# A minibinder against an S-protein homolog from Linum

The binder covered a face of the Linum S-protein homolog formed by β-strands and their adjoining loops. Exposed tryptophans lay on one part of this surface and basic side chains on another, with small polar residues between them.

Target sequence: MILKAVLTAFFLATVPVQDSTADSIKVRIHVTNKLSSKILIVHCWSGDDDLRAHAVEIDEDFDWSFEPNGLGTTLFWCNLAVEGRRLSFVAYDQGSDEAKVHYWVAYDDGLYGKVTSTDGESFMGKWK

Starting minibinder, 92 residues: MILYEVDLEKFPEAEINETTKAQTKDLKEGKKAFVKAVREAQEIKKKLGKDFHFNVYLERYDTDTDEYYILAAVFIVGDKEVDEDELKEVLQ

Here is the predicted structure of the unmutated complex.
């Protein structure tokens, strides 16, 4: 009797701490440097966040995670720079993106994207 | 031939689109146009609010090779204001 009552009260007392579901809604974005010889400068932001500029070495990545907002309006943009060339892109659009992990990969010829559920990388744009 | 181009990217947009603000053979005129575009973008952002962002570029464009090279860039993101001393360095 006492143990069951304590468990019931414990569950009611811990219901406000439903943090256990927060991780299941998180999205993670990776931006990887696969250039043959150059450092990749990555600067990403959203309406609420400025992630600042990061120097990404060959074969390394810059990644972050976030909880998409309840309104379905979360967007992230990124600026990429490679020794005087540039590419800007939409890294995440909650209105159209369903995957929880997104990979963006910079090669010498441009930017490629993929999600964990896809077989390969898709070309997204060339350096300007 | 070599041209100097000032380009603007405005956010939020579903597709990132560039607007060319200036194109000239004269680097000094390109630098002036770049600074003007940065200041105009700052004023527009003040009117439109925190959800609007701009990238402004001054680039060298080689029409023979179709290649761009960034000479200067200003990113107007969030609540940060552009440093006037940095803009003045572009004009030198």
């Amino acid at each position: 009797m006492i143990l069951k009552a304590v468990l019931t009260a414990f569950f009611l007392a811990t219901v406000p701490v439903q943090d256990s579901t927060a991780d299941s809604i998180k999205v993670r974005i990776h931006v990887t440097n696969k250039l043959s010889s150059k450092i990749l400068i990555v600067h990403c932001w959203s309406g609420d966040d400025d992630l600042r500029a990061h120097a990404v070495e060959i074969d390394e990545d810059f990644d972050w995670s976030f909880e998409p907002n309840g309104l379905g309006t979360t967007l992230f943009w990124c600026n990429l720079a490679v020794e005087g060339r540039r590419l800007s892109f939409v890294a995440y659009d909650q209105g159209s993106d369903e995957a929880k992990v997104h990979y963006w990969v910079a090669y010498d010829d441009g930017l490629y994207g993929k999600v964990t559920s896809t077989d390969g990388e898709s070309f997204m744009g060339k350096w300007k | 031939m070599i041209l100097y181009e000032v380009d603007l990217e405005k956010f939020p947009e579903a597709e990132i689109n560039e607007t060319t603000k200036a194109q000239t053979k004269d680097l000094k005129e390109g630098k002036k146009a770049f600074v003007k575009a940065v200041r105009e973008a700052q004023e527009i952002k003040k009117k439109l609010g925190k959800d609007f962002h701009f990238n402004v570029y001054l680039e060298r464009y080689d029409t023979d090779t179709d290649e761009y090279y960034i000479l200067a860039a200003v990113f107007i993101v969030g609540d940060k204001e552009v440093d006037e001393d940095e803009l003045k360095e572009v004009l030198q």

All structures and outcomes described here came from computation, and none was measured experimentally. Each round edited the parent, the best design up to that point, and edits were carried forward only when they improved on it.

## The binder's sheet and its edges

In round 1, P12Q/Y57E gave a large predicted loss in affinity. Binder Y57 had lain against target R86 and hydrogen-bonded to S88, whereas binder P12 only grazed target W77. The variant could not be placed reliably, so blaming the lost tyrosine remained an inference.

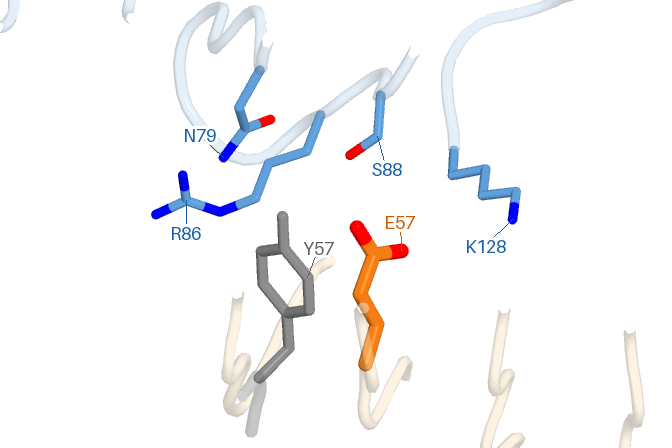
Y57E near target N79, R86, S88 and K128, with the old side chain gray, the new one orange and target residues blue. Dashes in these pictures mark polar contacts in a single prediction; the description keeps to bonds found in a majority of the models.

Predicted binding of the round 2 variant, I16T/Y69S, was essentially unchanged. Threonine gave up the isoleucine's packing against target S88 and F89, and serine only brushed target G84. A new hydrogen bond from binder H53 to target W77 may have compensated.

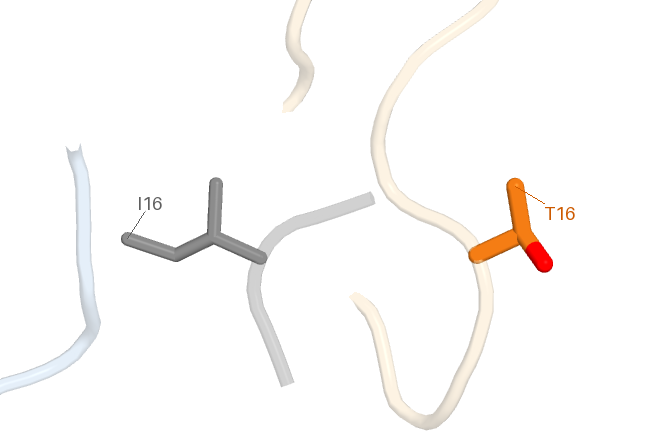
I16T, with the old binder laid onto the new pose and no target residue close enough to draw.

Compared with the parent, Y68E/K80H in round 3 produced much looser modelled binding. Binder Y68 had rested on target K128, and binder K80 had formed a salt bridge with target D50. Without a dependable pose, the cost could not be assigned to either edit.

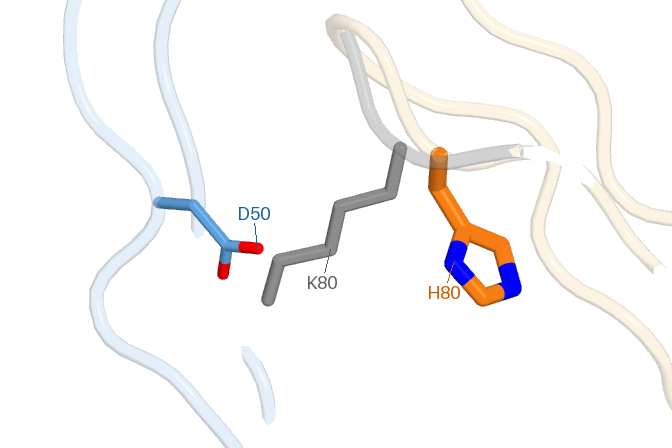
K80H near target D50, with the variant laid onto the parent's pose.

As a result of N55H/F75L in round 4, predicted affinity was gained. In strand 3, histidine packed against target N79, to which asparagine had hydrogen-bonded. In strand 4, leucine met target H43 and W45, whereas phenylalanine had lain on N79. Binder I70 also gained contact with target R85. The pair may have shared out this surface better, and both edits entered the parent.

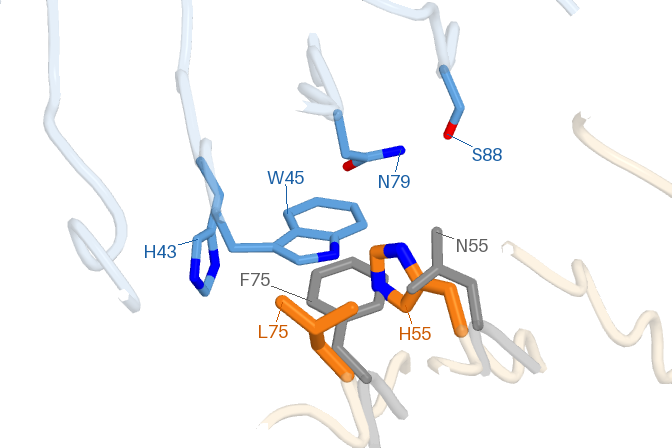
N55H and F75L with target H43, W45, N79 and S88.

Round 5, Y57E/I70L, pointed to a large loss in computed affinity. In the new parent, Y57 hydrogen-bonded to target N79 and leaned on R86, while binder I70 paired its backbone with target G84 and packed along G84 to R86. No trustworthy pose emerged. Both variants carrying Y57E had now fared badly, suggesting that an acid could not replace the ring, even beside an arginine.

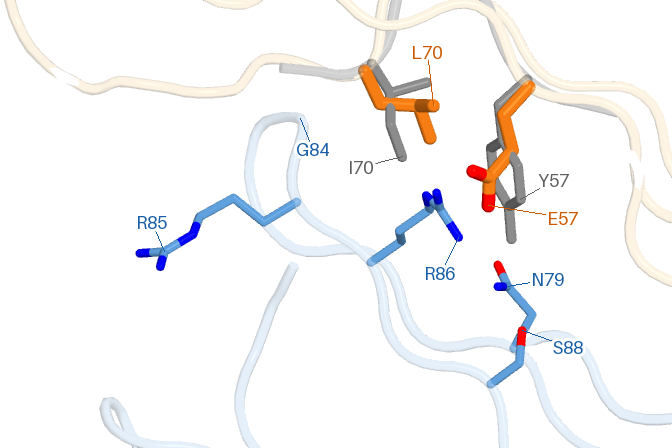
Y57E and I70L laid onto the parent's pose, near target N79, G84, R85, R86 and S88.

The Q23R/E59D variant of round 6 was severely impaired in predicted binding. Binder Q23 had made no lasting contact, but binder E59 had formed a salt bridge with target R86. The shorter aspartate might have reached it less well, although the complex was too uncertain to show this.

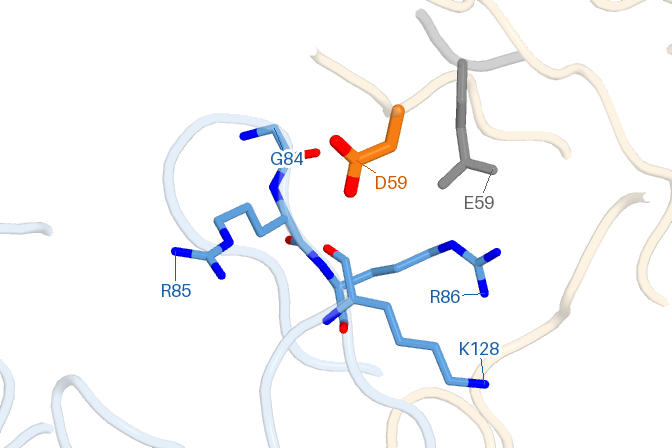
E59D laid onto the parent's pose, near target G84, R85, R86 and K128.

## The tryptophan patch and its rim

Relative to the parent, F11D/H53F in round 7 produced far weaker predicted binding. Binder F11 and H53 had both covered target W45 and W77, and the variant found no convincing placement. Putting a carboxylate against these large nonpolar rings was a plausible cause.

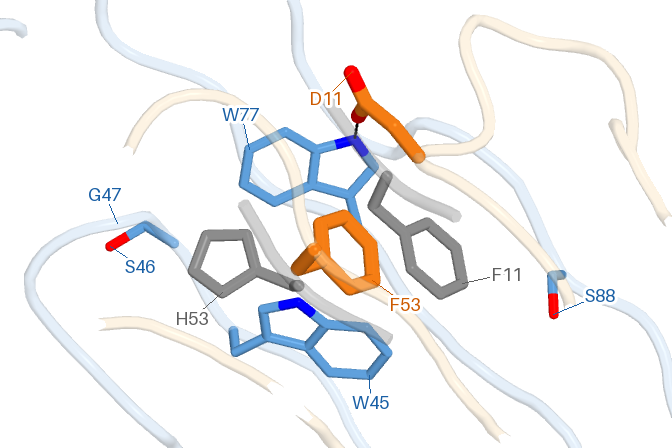
F11D and H53F with target W45, S46, G47, W77 and S88.

With E13H/E59D in round 8, modelled affinity was lost. The backbone hydrogen bond from binder residue 13 to target W77 disappeared, and the histidine only skimmed target L75. Binder D59 still paired with target R86. Elsewhere, binder D66 and E67 gained salt bridges to target K126 and R85, while binder L75 and K80 lost target H43 and D50. These scattered changes singled out no cause.

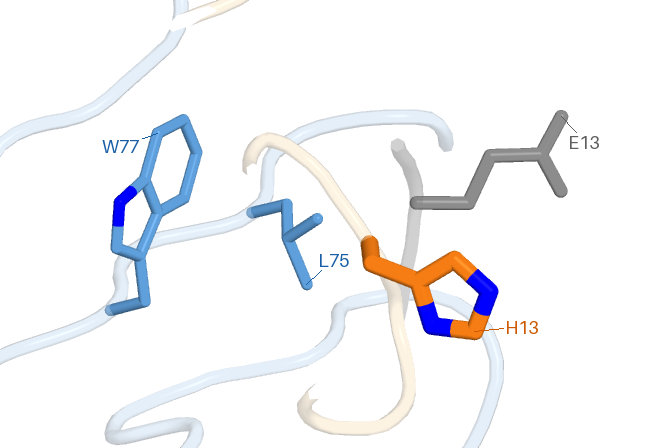
E13H beside target L75 and W77.

In round 9, P12W/A14G gave a large predicted gain in affinity. Tryptophan lightly touched target W77, where the parent's proline had no stable contact. Glycine kept the alanine's glancing contacts with target L75, V90 and D93 and added W77, while the bridge from binder K80 to target D50 was lost. The contacts did not explain so large a gain, though glycine may have let the loop settle more comfortably. Both edits were carried forward.

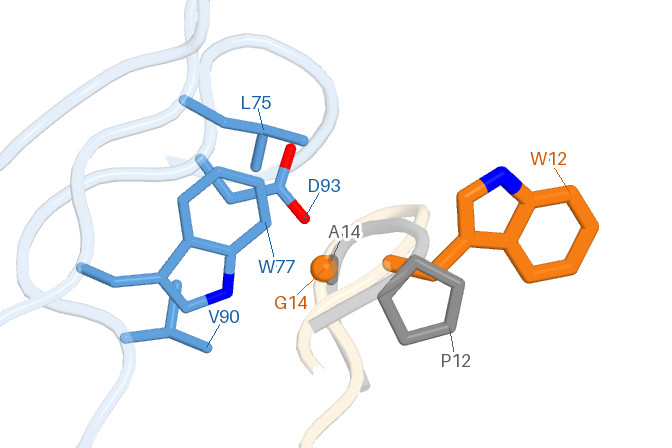
P12W and A14G with target L75, W77, V90 and D93.

Predicted binding of H53F/Y68A in round 10 was about unchanged, and the parent was kept. Phenylalanine covered target W45 and W77 as histidine had, which implicated F11D in the round 7 loss. Alanine gave up the tyrosine's contact with target K128, and binder D7 lost its bridge to that lysine, at little apparent cost.

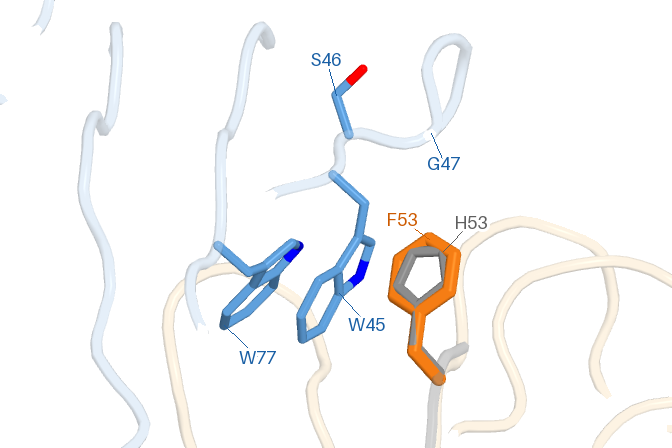
H53F with target W45, S46, G47 and W77.

Set against the parent, F11T/E18Q in round 11 produced much looser computed binding. Threonine retained target W77 but lost W45 and S88, although binder H55 picked up target W45. Glutamine offered a hydrogen bond to target R86 in place of salt bridges to R86 and K128. Lost aromatic surface and lost charge could each have contributed.

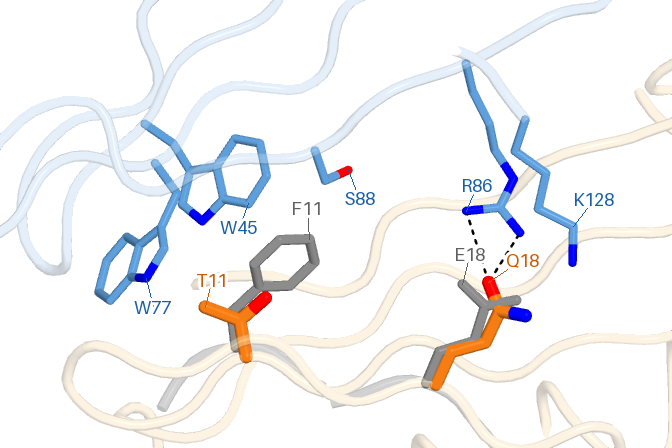
F11T and E18Q with target W45, W77, R86, S88 and K128.

## The surface around target R86

As a result of E9T/I16T in round 12, much predicted affinity was lost. Binder E9 had bridged to target R86 and hydrogen-bonded to S88, whereas threonine scarcely reached R86. Binder position 16 lost its packing across target W77, S88, F89 and V90. The earlier tolerance of I16T cast suspicion on E9T, although the isoleucine was more extensively engaged in this parent.

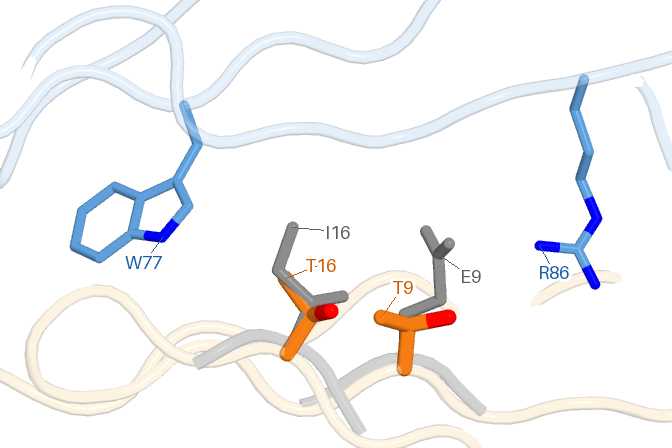
E9T and I16T near target W77 and R86, with the old binder laid onto the new pose.

Round 13, K47E/I70T, made no real difference to expected affinity and was not retained. Binder position 47, in the helix, had no persistent contact with either charge. Threonine lost packing against target R85 and R86 but kept the backbone hydrogen bond to G84, an interaction that does not directly involve the side chain.

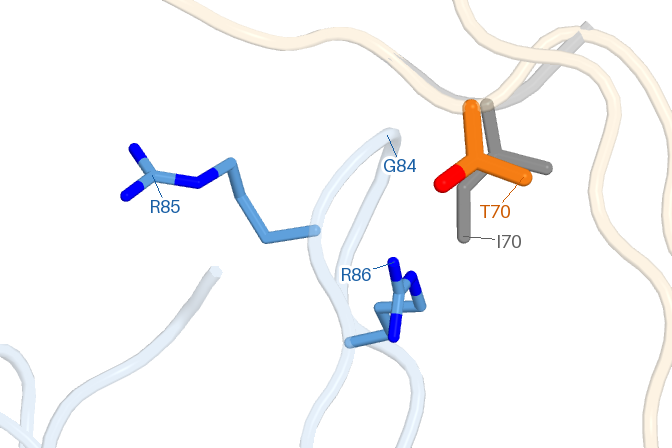
I70T beside target G84, R85 and R86.

The Y57F/Y69E variant of round 14 was impaired in modelled binding. Phenylalanine still lay against target R86 but lacked the hydroxyl that had bonded to N79. Glutamate largely withdrew from target G84, while binder E59 gained a bridge to target K128. Since Y69S had been tolerated, the missing hydroxyl seemed the likelier cause.

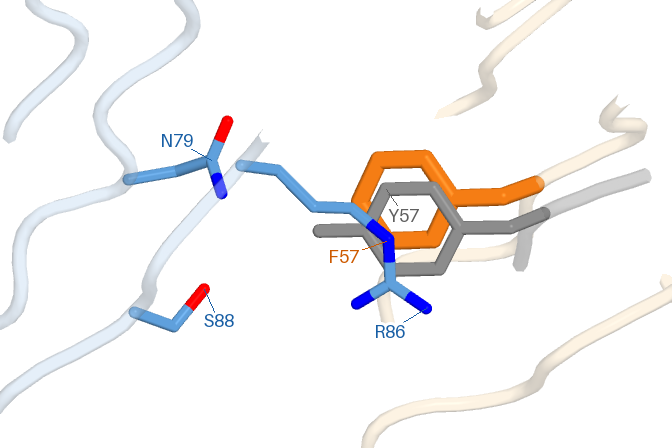
Y57F with target N79, R86 and S88.

Compared with the parent, E9D/Y69R in round 15 produced far looser predicted binding. Aspartate preserved the salt bridge to target R86 but lost the hydrogen bond to S88, and the new arginine made only faint contact with target G84. Position 9 may have needed length as well as charge, though added positive charge near this basic patch could also have hurt.

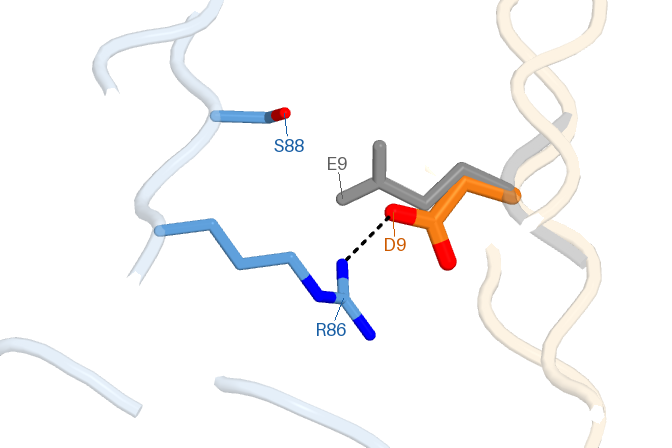
E9D near target R86 and S88, with the old binder laid onto the new pose.

Following E9K/H55F in round 16, computed affinity fell steeply. Lysine kept a hydrogen bond to target S88 but traded R86 for W77, and phenylalanine left target N79 for W45 and W77. The pose shifted: binder E5 replaced D7 at target R86, and binder F11 slid from target W45 and S88 to L75 and V90. Repulsion between the lysine and target R86 may have driven this rearrangement.

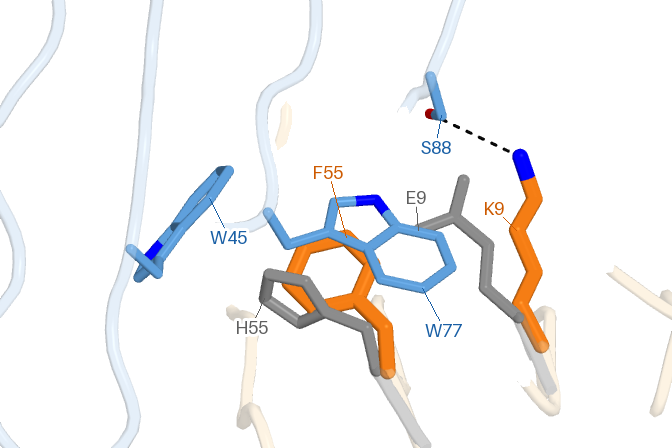
E9K and H55F near target W45, W77 and S88, with the old binder laid onto the new pose.

In round 17, E15F/E59Y gave a large predicted loss in affinity. Binder position 15 only grazed target W77 before and after. Tyrosine hydrogen-bonded to target R86 and rested on K128, but binder positions 59 and 7 both lost their salt bridges to target R86. Weaker charge pairing probably outweighed a regained backbone bond from binder E13 to target W77.

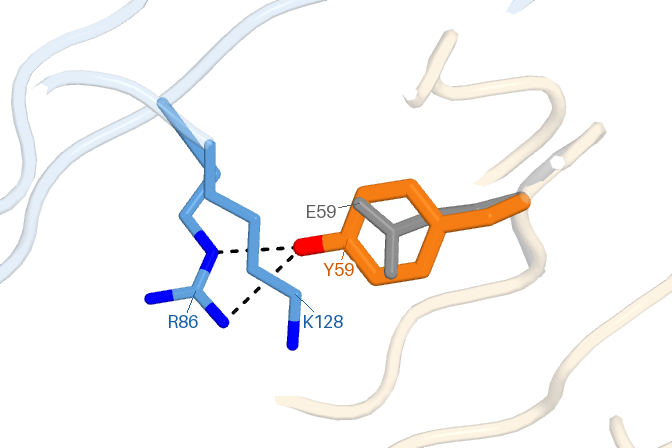
E59Y near target R86 and K128, with the old binder laid onto the new pose.

## The binder's first strand and adjoining loop

Modelled binding of the round 18 variant, E5D/G14L, was greatly impaired. Binder E5 had only brushed target K128, and binder G14 had sat lightly against target L75, W77, V90 and D93. Leucine may have crowded this site or strained the loop, but there was no reliable pose to confirm either.

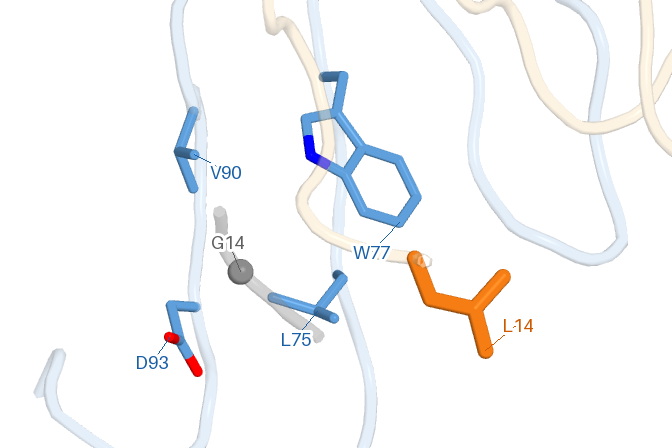
G14L laid onto the parent's pose, near target L75, W77, V90 and D93.

Relative to the parent, F11V/Y69N in round 19 produced much weaker predicted binding. Valine, like threonine earlier, held target W77 but lost W45 and S88. Asparagine replaced packing on target G84 with marginal contact at E83 and G84. A small hydrophobic residue at position 11 apparently could not span the patch.

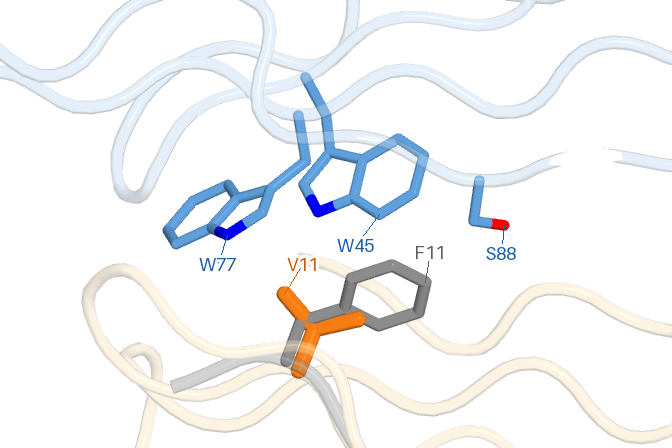
F11V with target W45, W77 and S88.

## What the target surface favored

The best design was the round 9 variant, which carried P12W/A14G/N55H/F75L and was predicted to bind far better than the start.

Final sequence: MILYEVDLEKFWEGEINETTKAQTKDLKEGKKAFVKAVREAQEIKKKLGKDFHFHVYLERYDTDTDEYYILAAVLIVGDKEVDEDELKEVLQ

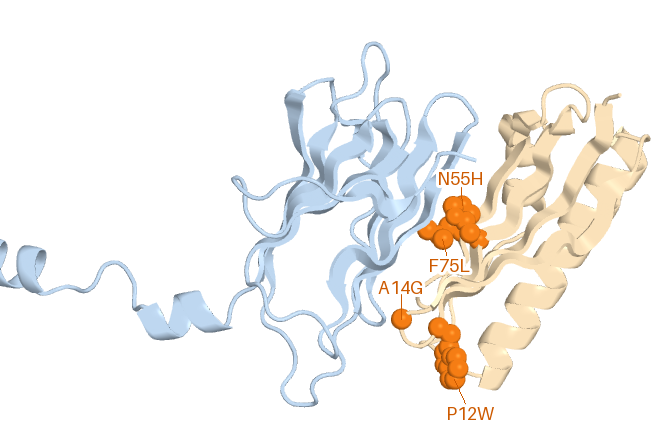
The final complex, with the target pale blue, the binder pale orange and side chains that differ from the start as orange spheres.

The predictions favored broad cover of target W45 and W77, with phenylalanine at binder position 11 and either histidine or phenylalanine at 53. Around target R86, they favored the binder acids D7, E9, E18 and E59, apparently with glutamate's full reach at 9 and 59. Between these patches, binder Y57 supplied both a ring for target R86 and a hydroxyl for N79. Binder H55 with L75, and W12 with G14, were favored as pairs, with no individual credit established.

Binder positions 47, 68 and 70 tolerated some substitutions, with isoleucine or threonine at 70 preserving the backbone bond to target G84. The changes to avoid, all inferred from paired edits, were small or charged residues at binder position 11, glutamate or phenylalanine at 57, bulk at 14, and shortening, neutralizing or reversing the acids facing target R86.